# Editing a nanobody against a bacterial ABM domain-containing protein

Our target is a bacterial ABM domain-containing protein: MIERHVTFNVIPGKEKDFETLFKEEYSIAMSRQPGFGSVTLLKEHEKEAVYQMVIRFQSLETAAAWRDPADQKALSPKIKALYKESTVQVYEVITQKIAS

Our starting binder is a nanobody, numbered sequentially along its chain: QVQLQESGGGLVQAGGSLRLSCAASGTISRIYEMGWYRQAPGKEREFVATIISERYIAYADSVKGRFTISRDNAKNTVYLQMNSLKPEDTAVYYCAVDGGRGPFDLYWGQGTQVTVSS

Folding the sequences together gives this model.
């Protein structure tokens, strides 16, 4: 199981648009992909316009397979208009504990 | 902008080998992930292999043990060594590069034809 952390530097003033697009379109499209585990969008507590998307997939293979040209065509221009830069790191999930 | 130039496709007998290359050029601040996808006639495009680093490589089950992905970061080039080729591997092979703007900054090559004769 892997987790992709994507840090976005969002264009100032576009924060609500960015959050709405993730909630209403991107997360839904991602949730339909085989091997999808979860997605969480985080806003950095002390920095303006800094967000992190935390995506969990069953494997690197399933994460790579979701790159559907149709999803790219529909969502890519909308999202790219809202941020300046992004970086990606990939983690292997070693352990997780969830409150019971 | 990122420009992708693919090479190495062609016609080969079953059991043979080919090496695909894809060089990325243009205004590139960072390339995080590079990969290969293929589309056979009448089928949807499917994942073949992806590489982030030497530690983070994945293959589709259908090619494991036969194909090897690698990259040369100095040249921004990704390679696909294809061994023990089968007629089922016949497809247009596309490279894909995640540009410097995250997962939505994807660039696709024009594709290179690989034909494996029986």
């Amino acid at each position: 199981m892997i987790e992709r952390h994507v840090t976005f530097n969002v264009i100032p003033g576009k924060e609500k648009d960015f959050e709405t697009l993730f909630k209403e379109e991107y997360s839904i499209a991602m949730s339909r992909q085989p091997g999808f585990g979860s997605v969480t969008l985080l806003k950095e507590h002390e920095k303006e316009a800094v967000y992190q998307m935390v995506i969990r997939f069953q494997s690197l293979e399933t994460a790579a397979a979701w790159r559907d040209p149709a999803d790219q065509k529909a969502l890519s221009p909308k999202i790219k208009a809202l941020y300046k830069e992004s970086t990606v790191q990939v983690y292997e999930v070693i352990t997780q504990k969830i409150a019971s | 902008q990122v420009q992708l130039q693919e090479s190495g496709g062609g016609l080969v007998q079953a059991g043979g080998s080919l090496r695909l290359s894809c060089a990325a050029s243009g205004t590139i601040s960072r390339i995080y992930e590079m990969g290969w996808y293929r589309q056979a006639p009448g089928k949807e495009r499917e994942f073949v292999a992806t590489i982030i680093s030497e530690r983070y490589i994945a293959y589709a089950d259908s090619v494991k043990g036969r194909f090897t992905i690698s990259r040369d970061n100095a040249k921004n080039t990704v390679y696909l060594q294809m061994n023990s080729l089968k007629p089922e591997d016949t497809a247009v092979y596309y490279c894909a590069v995640d540009g410097g703007r995250g997962p939505f900054d994807l660039y696709w090559g024009q594709g290179t034809q690989v034909t494996v004769s029986s």

Nothing here is measured at the bench: every structure and every effect on binding is a computed prediction.

## 1. I52R

We begin in the binder's CDR2 with I52R, which is predicted to be harmful. Isoleucine rests against the target's V90, a natural hydrophobic pairing. Arginine may suit that spot poorly, but the complex cannot be placed reliably, so this is only a guess. The starting design remains the running best.

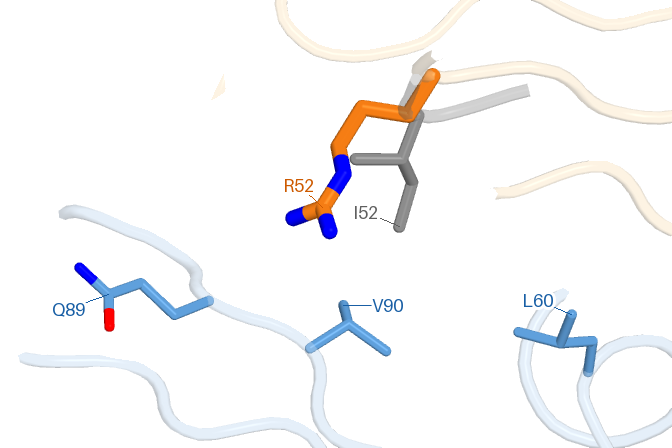
I52R near the target's L60, Q89 and V90, with the old side chain gray, the new one orange and target residues blue. Here and below, any dashes link polar atoms that lie close in one sampled model; the text counts only contacts that most of the models share.

## 2. L106I

In CDR3, L106I is predicted to be harmless. Leucine and isoleucine both lie against the target's R67, as you might expect of similarly sized hydrocarbons. With no clear gain, we keep leucine.

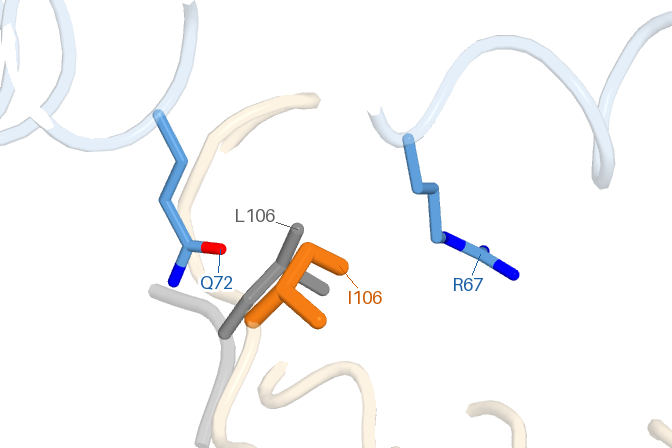
L106I beside the target's R67 and Q72.

## 3. D98E and G100R

Next come two CDR3 edits, D98E and G100R, and the pair is predicted to be helpful. The binder's D98 only brushes the target, whereas glutamate, one carbon longer, forms salt bridges with the target's R4 and R67. The new R100 skims the target strand from S86 to Q89. Better charge pairing is a plausible explanation, though this variant cannot separate the edits. Both enter the running best.

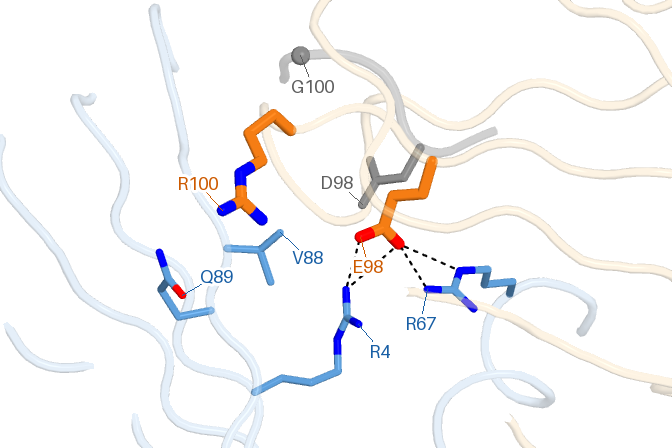
D98E and G100R with the target's R4, R67, V88 and Q89.

## 4. T50S and R100H

T50S in CDR2, together with R100H in CDR3, is predicted to be harmful. Threonine sits against the target's L60 and A64, while serine, lacking its methyl group, only grazes A64. Histidine, like arginine, hardly engages the target strand. The lost packing may matter, but either edit could be responsible, and we keep neither.

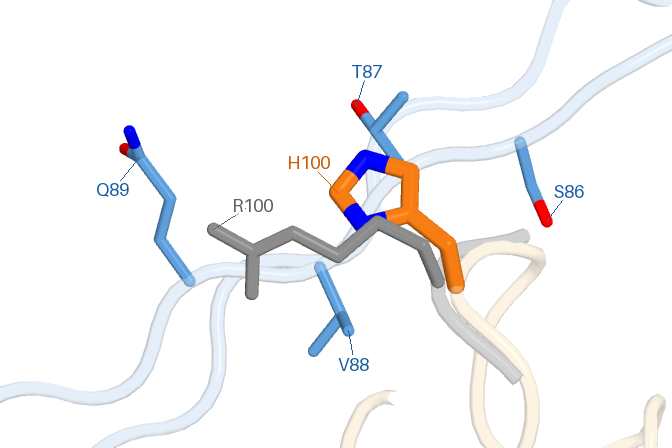
R100H alongside the target's S86, T87, V88 and Q89.

## 5. Y56L

Now take Y56L in CDR2, an edit predicted to be helpful. Both tyrosine and leucine make only glancing contact with the target's L60, so the contacts do not explain the gain. L56 joins the running best.

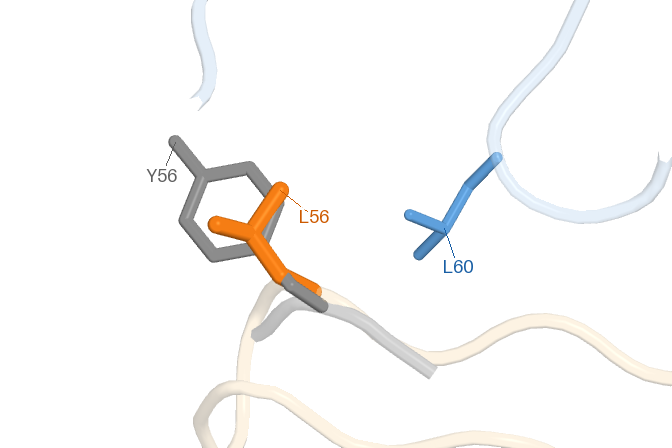
Y56L near the target's L60.

## 6. T50R and I52F

Staying in CDR2, T50R with I52F is predicted to be very harmful. Arginine retains threonine's contacts with the target's L60 and A64, but brings positive charge close to its R4 and R67. Phenylalanine touches the target's V88 as well as V90, while the binder's Y32 loses its hold on V90. Repulsion and crowding are both plausible, and we drop the pair.

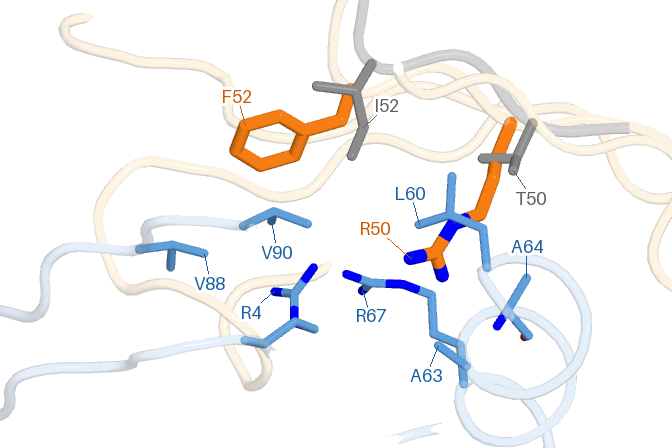
T50R and I52F among the target's R4, L60, A64, R67, V88 and V90.

## 7. E98D

What about E98D alone in CDR3? It is predicted to be harmful. Glutamate pairs with the target's R4 and R67, whereas aspartate reaches only R67. The charge is the same, so we can infer that length matters here. E98 stays.

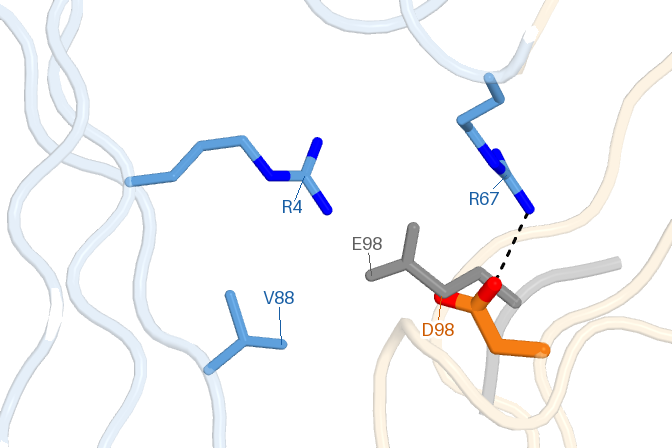
E98D facing the target's R4, R67 and V88.

## 8. A58S and R101Q

This variant combines A58S in CDR2 with R101Q in CDR3, and is predicted to be harmful. Alanine touches the target's L60 and E61, but the more polar serine keeps only L60. Glutamine preserves the binder's backbone hydrogen bond to the target's S86 and adds packing there. We cannot assign the loss to either edit, and both are set aside.

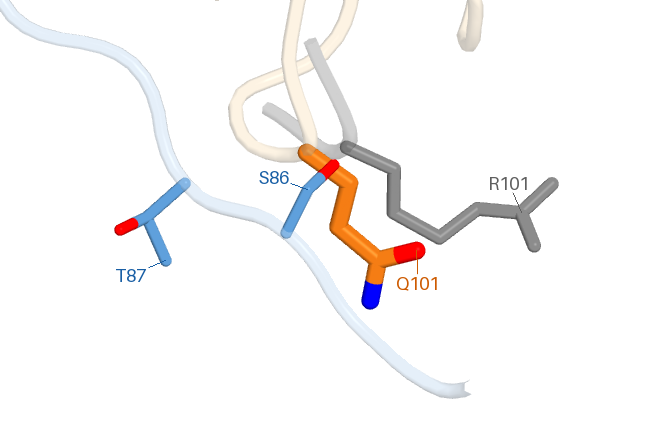
R101Q next to the target's S86 and T87.

## 9. E98D and L106A

Within CDR3, pairing E98D with L106A is predicted to be harmful. Aspartate again loses the salt bridge to the target's R4, while alanine, like leucine, touches the target's R67. Since E98D is unfavorable by itself, we learn little about alanine. The running best is unchanged.

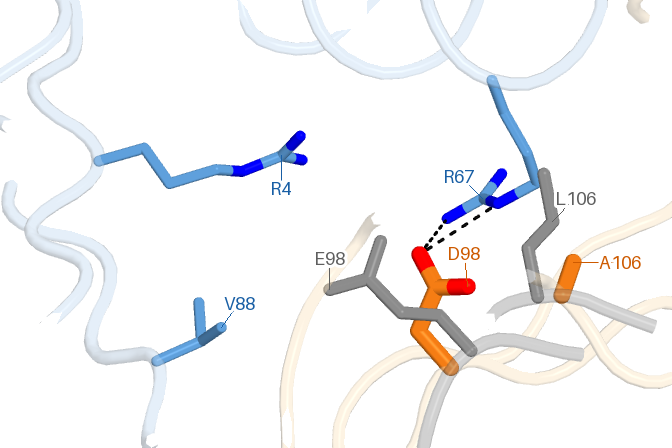
E98D and L106A with the target's R4, R67 and V88.

## 10. Y32L and R101N

Y32L in CDR1 comes with R101N in CDR3, a combination predicted to be helpful. Leucine retains tyrosine's packing against the target's V88 and V90, without its hydrogen bond to the V90 backbone. At binder position 101, the backbone hydrogen bond to the target's S86 also goes. Meanwhile, the binder's P103 gains the target's F8, and its F104 gains the target's W66 and Q72. Perhaps the loop settles better. We carry both edits forward.

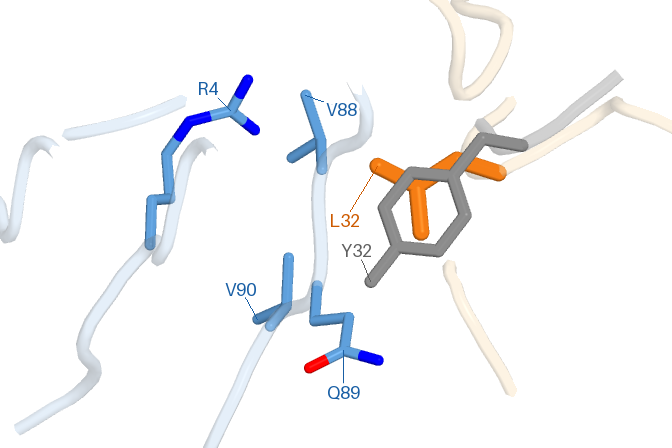
Y32L beside the target's R4, V88, Q89 and V90.

## 11. L32P and G102L

For L32P in CDR1 plus G102L in CDR3, the effect is predicted to be severely harmful. Proline gives up leucine's contacts with the target's V88 and V90. The new L102 leans on the target's K80, where glycine only skirted its Y83 and S86 to V88, and the binder's R100 loses its backbone pairing with V88. Both edits restrict the backbone, so either could distort a loop. Neither is retained.

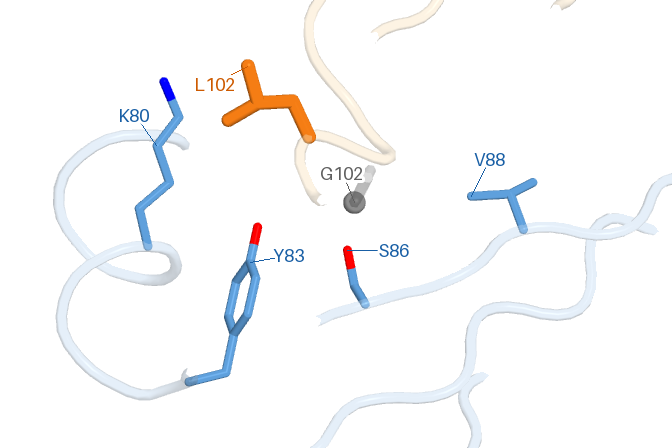
G102L among the target's K80, Y83, S86 and V88.

## 12. I52V and L106N

Together, I52V in CDR2 and L106N in CDR3 are predicted to be harmless. Valine contacts the target's L60 in place of V90. Asparagine trades leucine's packing against the target's R67 and Q72 for a hydrogen bond to R67. These exchanges may roughly balance, and the running best stands.

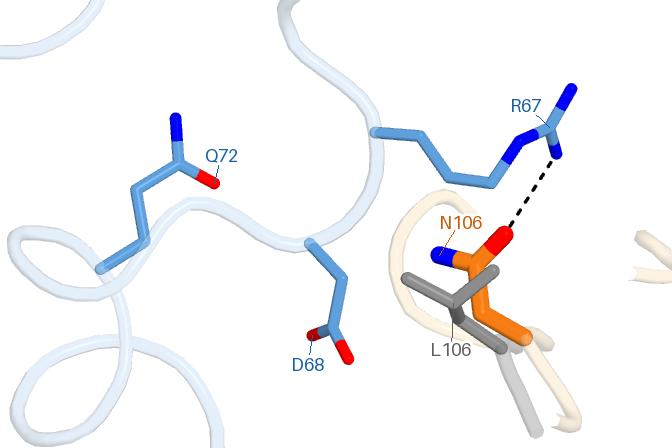
L106N near the target's R67, D68 and Q72.

## 13. A58S and Y59R

Two neighboring CDR2 edits, A58S and Y59R, are predicted to be harmful. Serine keeps alanine's contacts with the target's L60 and E61, and arginine, like tyrosine, scarcely reaches E61. The binder's T50 loses the target's A64, but the contacts otherwise explain little. We discard both edits.

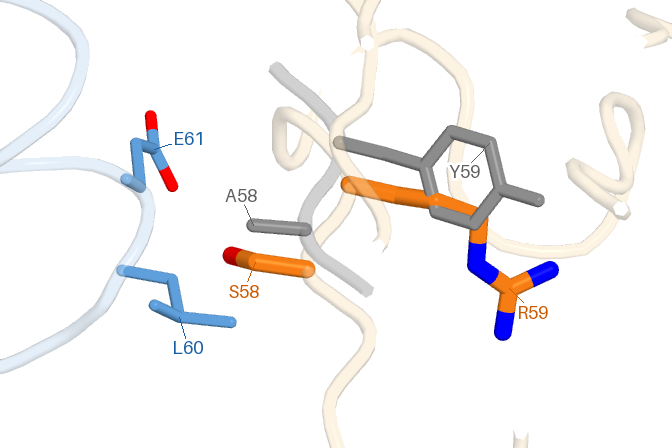
A58S and Y59R beside the target's L60 and E61.

## 14. I52V and G102V

Combining I52V in CDR2 with G102V in CDR3 is predicted to be harmful. V52 again swaps the target's V90 for L60. V102 makes no lasting contact, and the binder's F104 slips off the target's L75 and S76. Both variants that replace G102 fare badly, suggesting a need for glycine's flexibility, though neither isolates it. We keep I52 and G102.

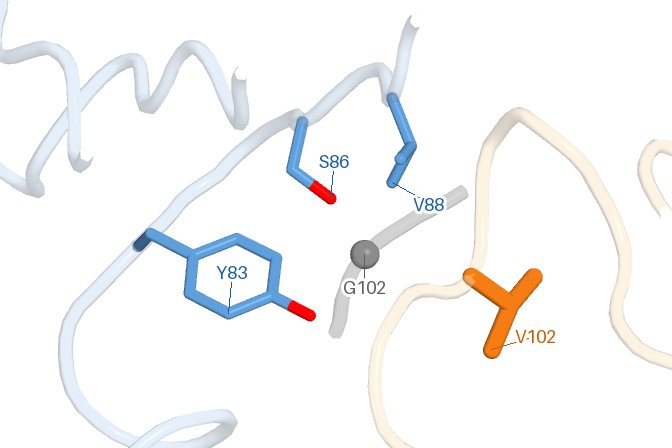
G102V near the target's Y83, S86 and V88.

## 15. G99L and L106N

In CDR3, G99L with L106N is predicted to be helpful. L99 grazes the target's V88, where glycine has no stable contact. N106 gives up leucine's packing and only brushes the target's Q72 and S76. Elsewhere, the binder's framework R45 gains a salt bridge with the target's D68, although it also approaches the like-charged K73. The benefit may therefore be indirect, and the pair enters the running best.

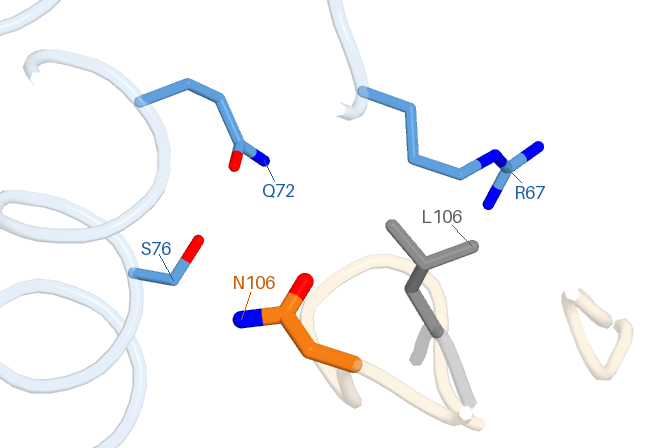
L106N with the target's R67, Q72 and S76.

## 16. L32W and N106R

Now consider L32W in CDR1 and N106R in CDR3, predicted to be strongly harmful. Tryptophan touches the target's V88 and V90, just as leucine does. Arginine, unlike asparagine, presses against the target's R67, and the binder's Y37 loses its hydrogen bond and packing there. Charge repulsion is a likely contributor, though tryptophan's bulk may also count. Both edits are dropped.

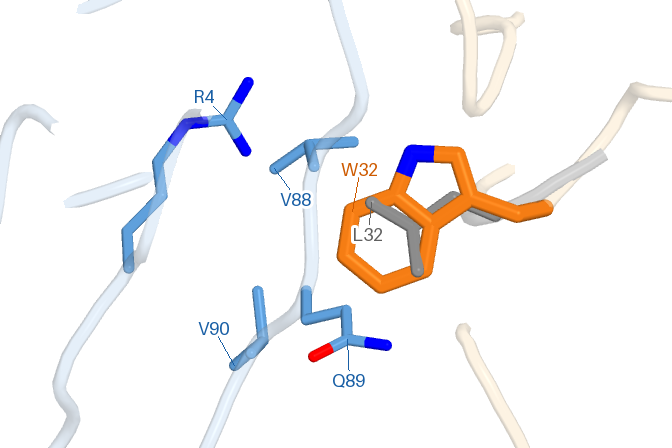
L32W beside the target's R4, V88, Q89 and V90.

## 17. N106Y

On its own, the CDR3 edit N106Y is predicted to be harmful. Tyrosine lies against the target's R67 and Q72, making more contact than asparagine. However, the binder's R45 loses packing with the target's D68, and its F104 loses the target's K80. The large ring may unsettle the surrounding interface, so N106 stays.

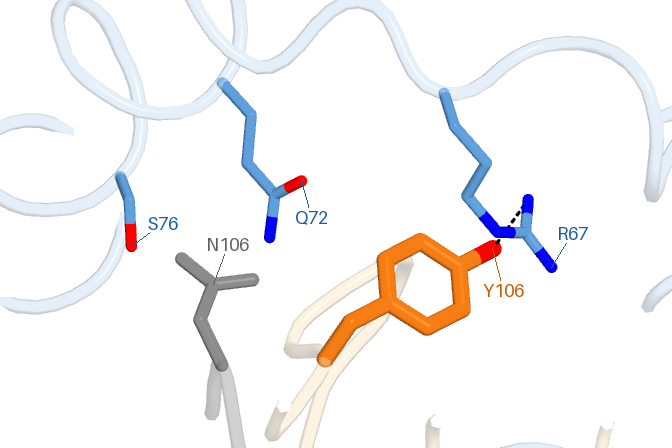
N106Y among the target's R67, Q72 and S76.

## 18. E98Y and F104I

E98Y and F104I, both in CDR3, are predicted to be harmful. Tyrosine touches the target's R67 and V88 but cannot replace glutamate's salt bridges. Isoleucine retains the target's F8, Y26, I79 and Y83, yet loses phenylalanine's reach to S76 and K80. New backbone hydrogen bonds to the target's Y83 and S86 apparently do not compensate. We keep E98 and F104.

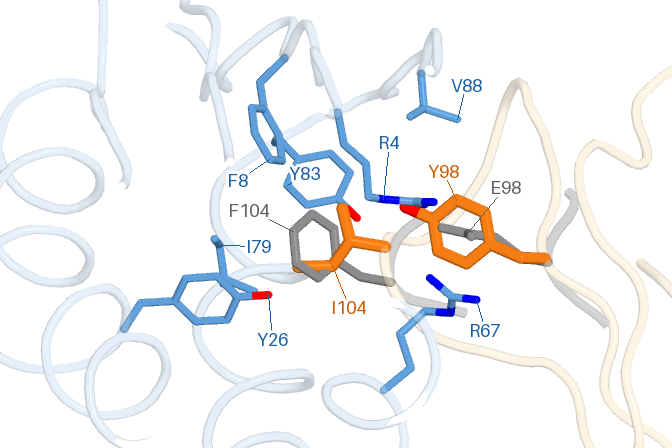
F104I and E98Y with the target's R4, F8, Y26, R67, I79, Y83 and V88.

## 19. I57T

Back in CDR2, I57T is predicted to be harmless. Neither side chain does more than graze the target's L60, which may be why the change in polarity matters little. We keep isoleucine.

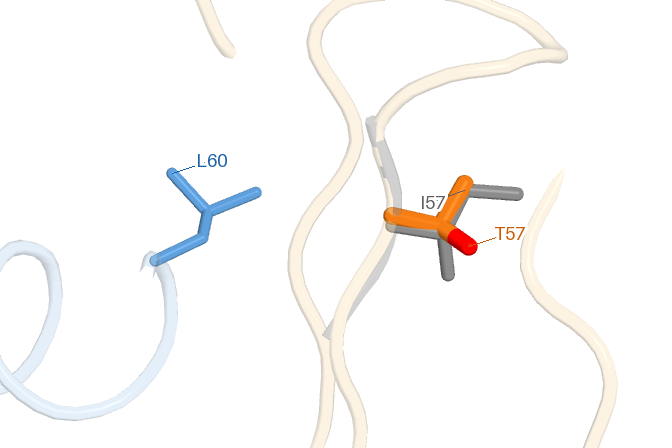
I57T near the target's L60.

## What this target wants

The overall best is variant 15, carrying Y32L, Y56L, D98E, G99L, G100R, R101N and L106N. It is predicted to be a large improvement on the start, with a confidently modelled interface.

Here is its sequence: QVQLQESGGGLVQAGGSLRLSCAASGTISRILEMGWYRQAPGKEREFVATIISERLIAYADSVKGRFTISRDNAKNTVYLQMNSLKPEDTAVYYCAVELRNGPFDNYWGQGTQVTVSS

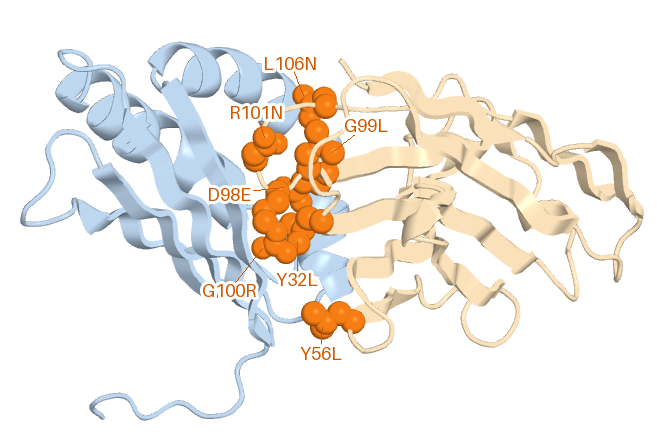
The final complex, with the target pale blue, the binder pale orange and side chains that differ from the start as orange spheres.

The predictions favor acidic side chains facing the target's R4 and R67. Our clearest lesson is the binder's E98, long enough to reach both, with its E33 also pairing with R67. Further salt bridges join the binder's R45 to the target's D68, and the binder's D105 to the target's K80.

They also favor hydrophobic packing. The binder's F104 fills a site lined by the target's F8, Y26, I79 and Y83. Its L32 and I52 cover the target's V88 and V90 patch, where its R100 hydrogen-bonds to the V88 backbone. The binder's F47, T50 and A58 meet the target helix around L60 to A64, and leucine is preferred to tyrosine at binder position 56.

Finally, the predictions argue against shortening the binder's E98, or placing arginine at its position 52 or tyrosine at 106. More tentatively, since these edits come in pairs, they discourage replacing the binder's G102 or putting arginine at its positions 50 and 106, close to the target's own positive charges.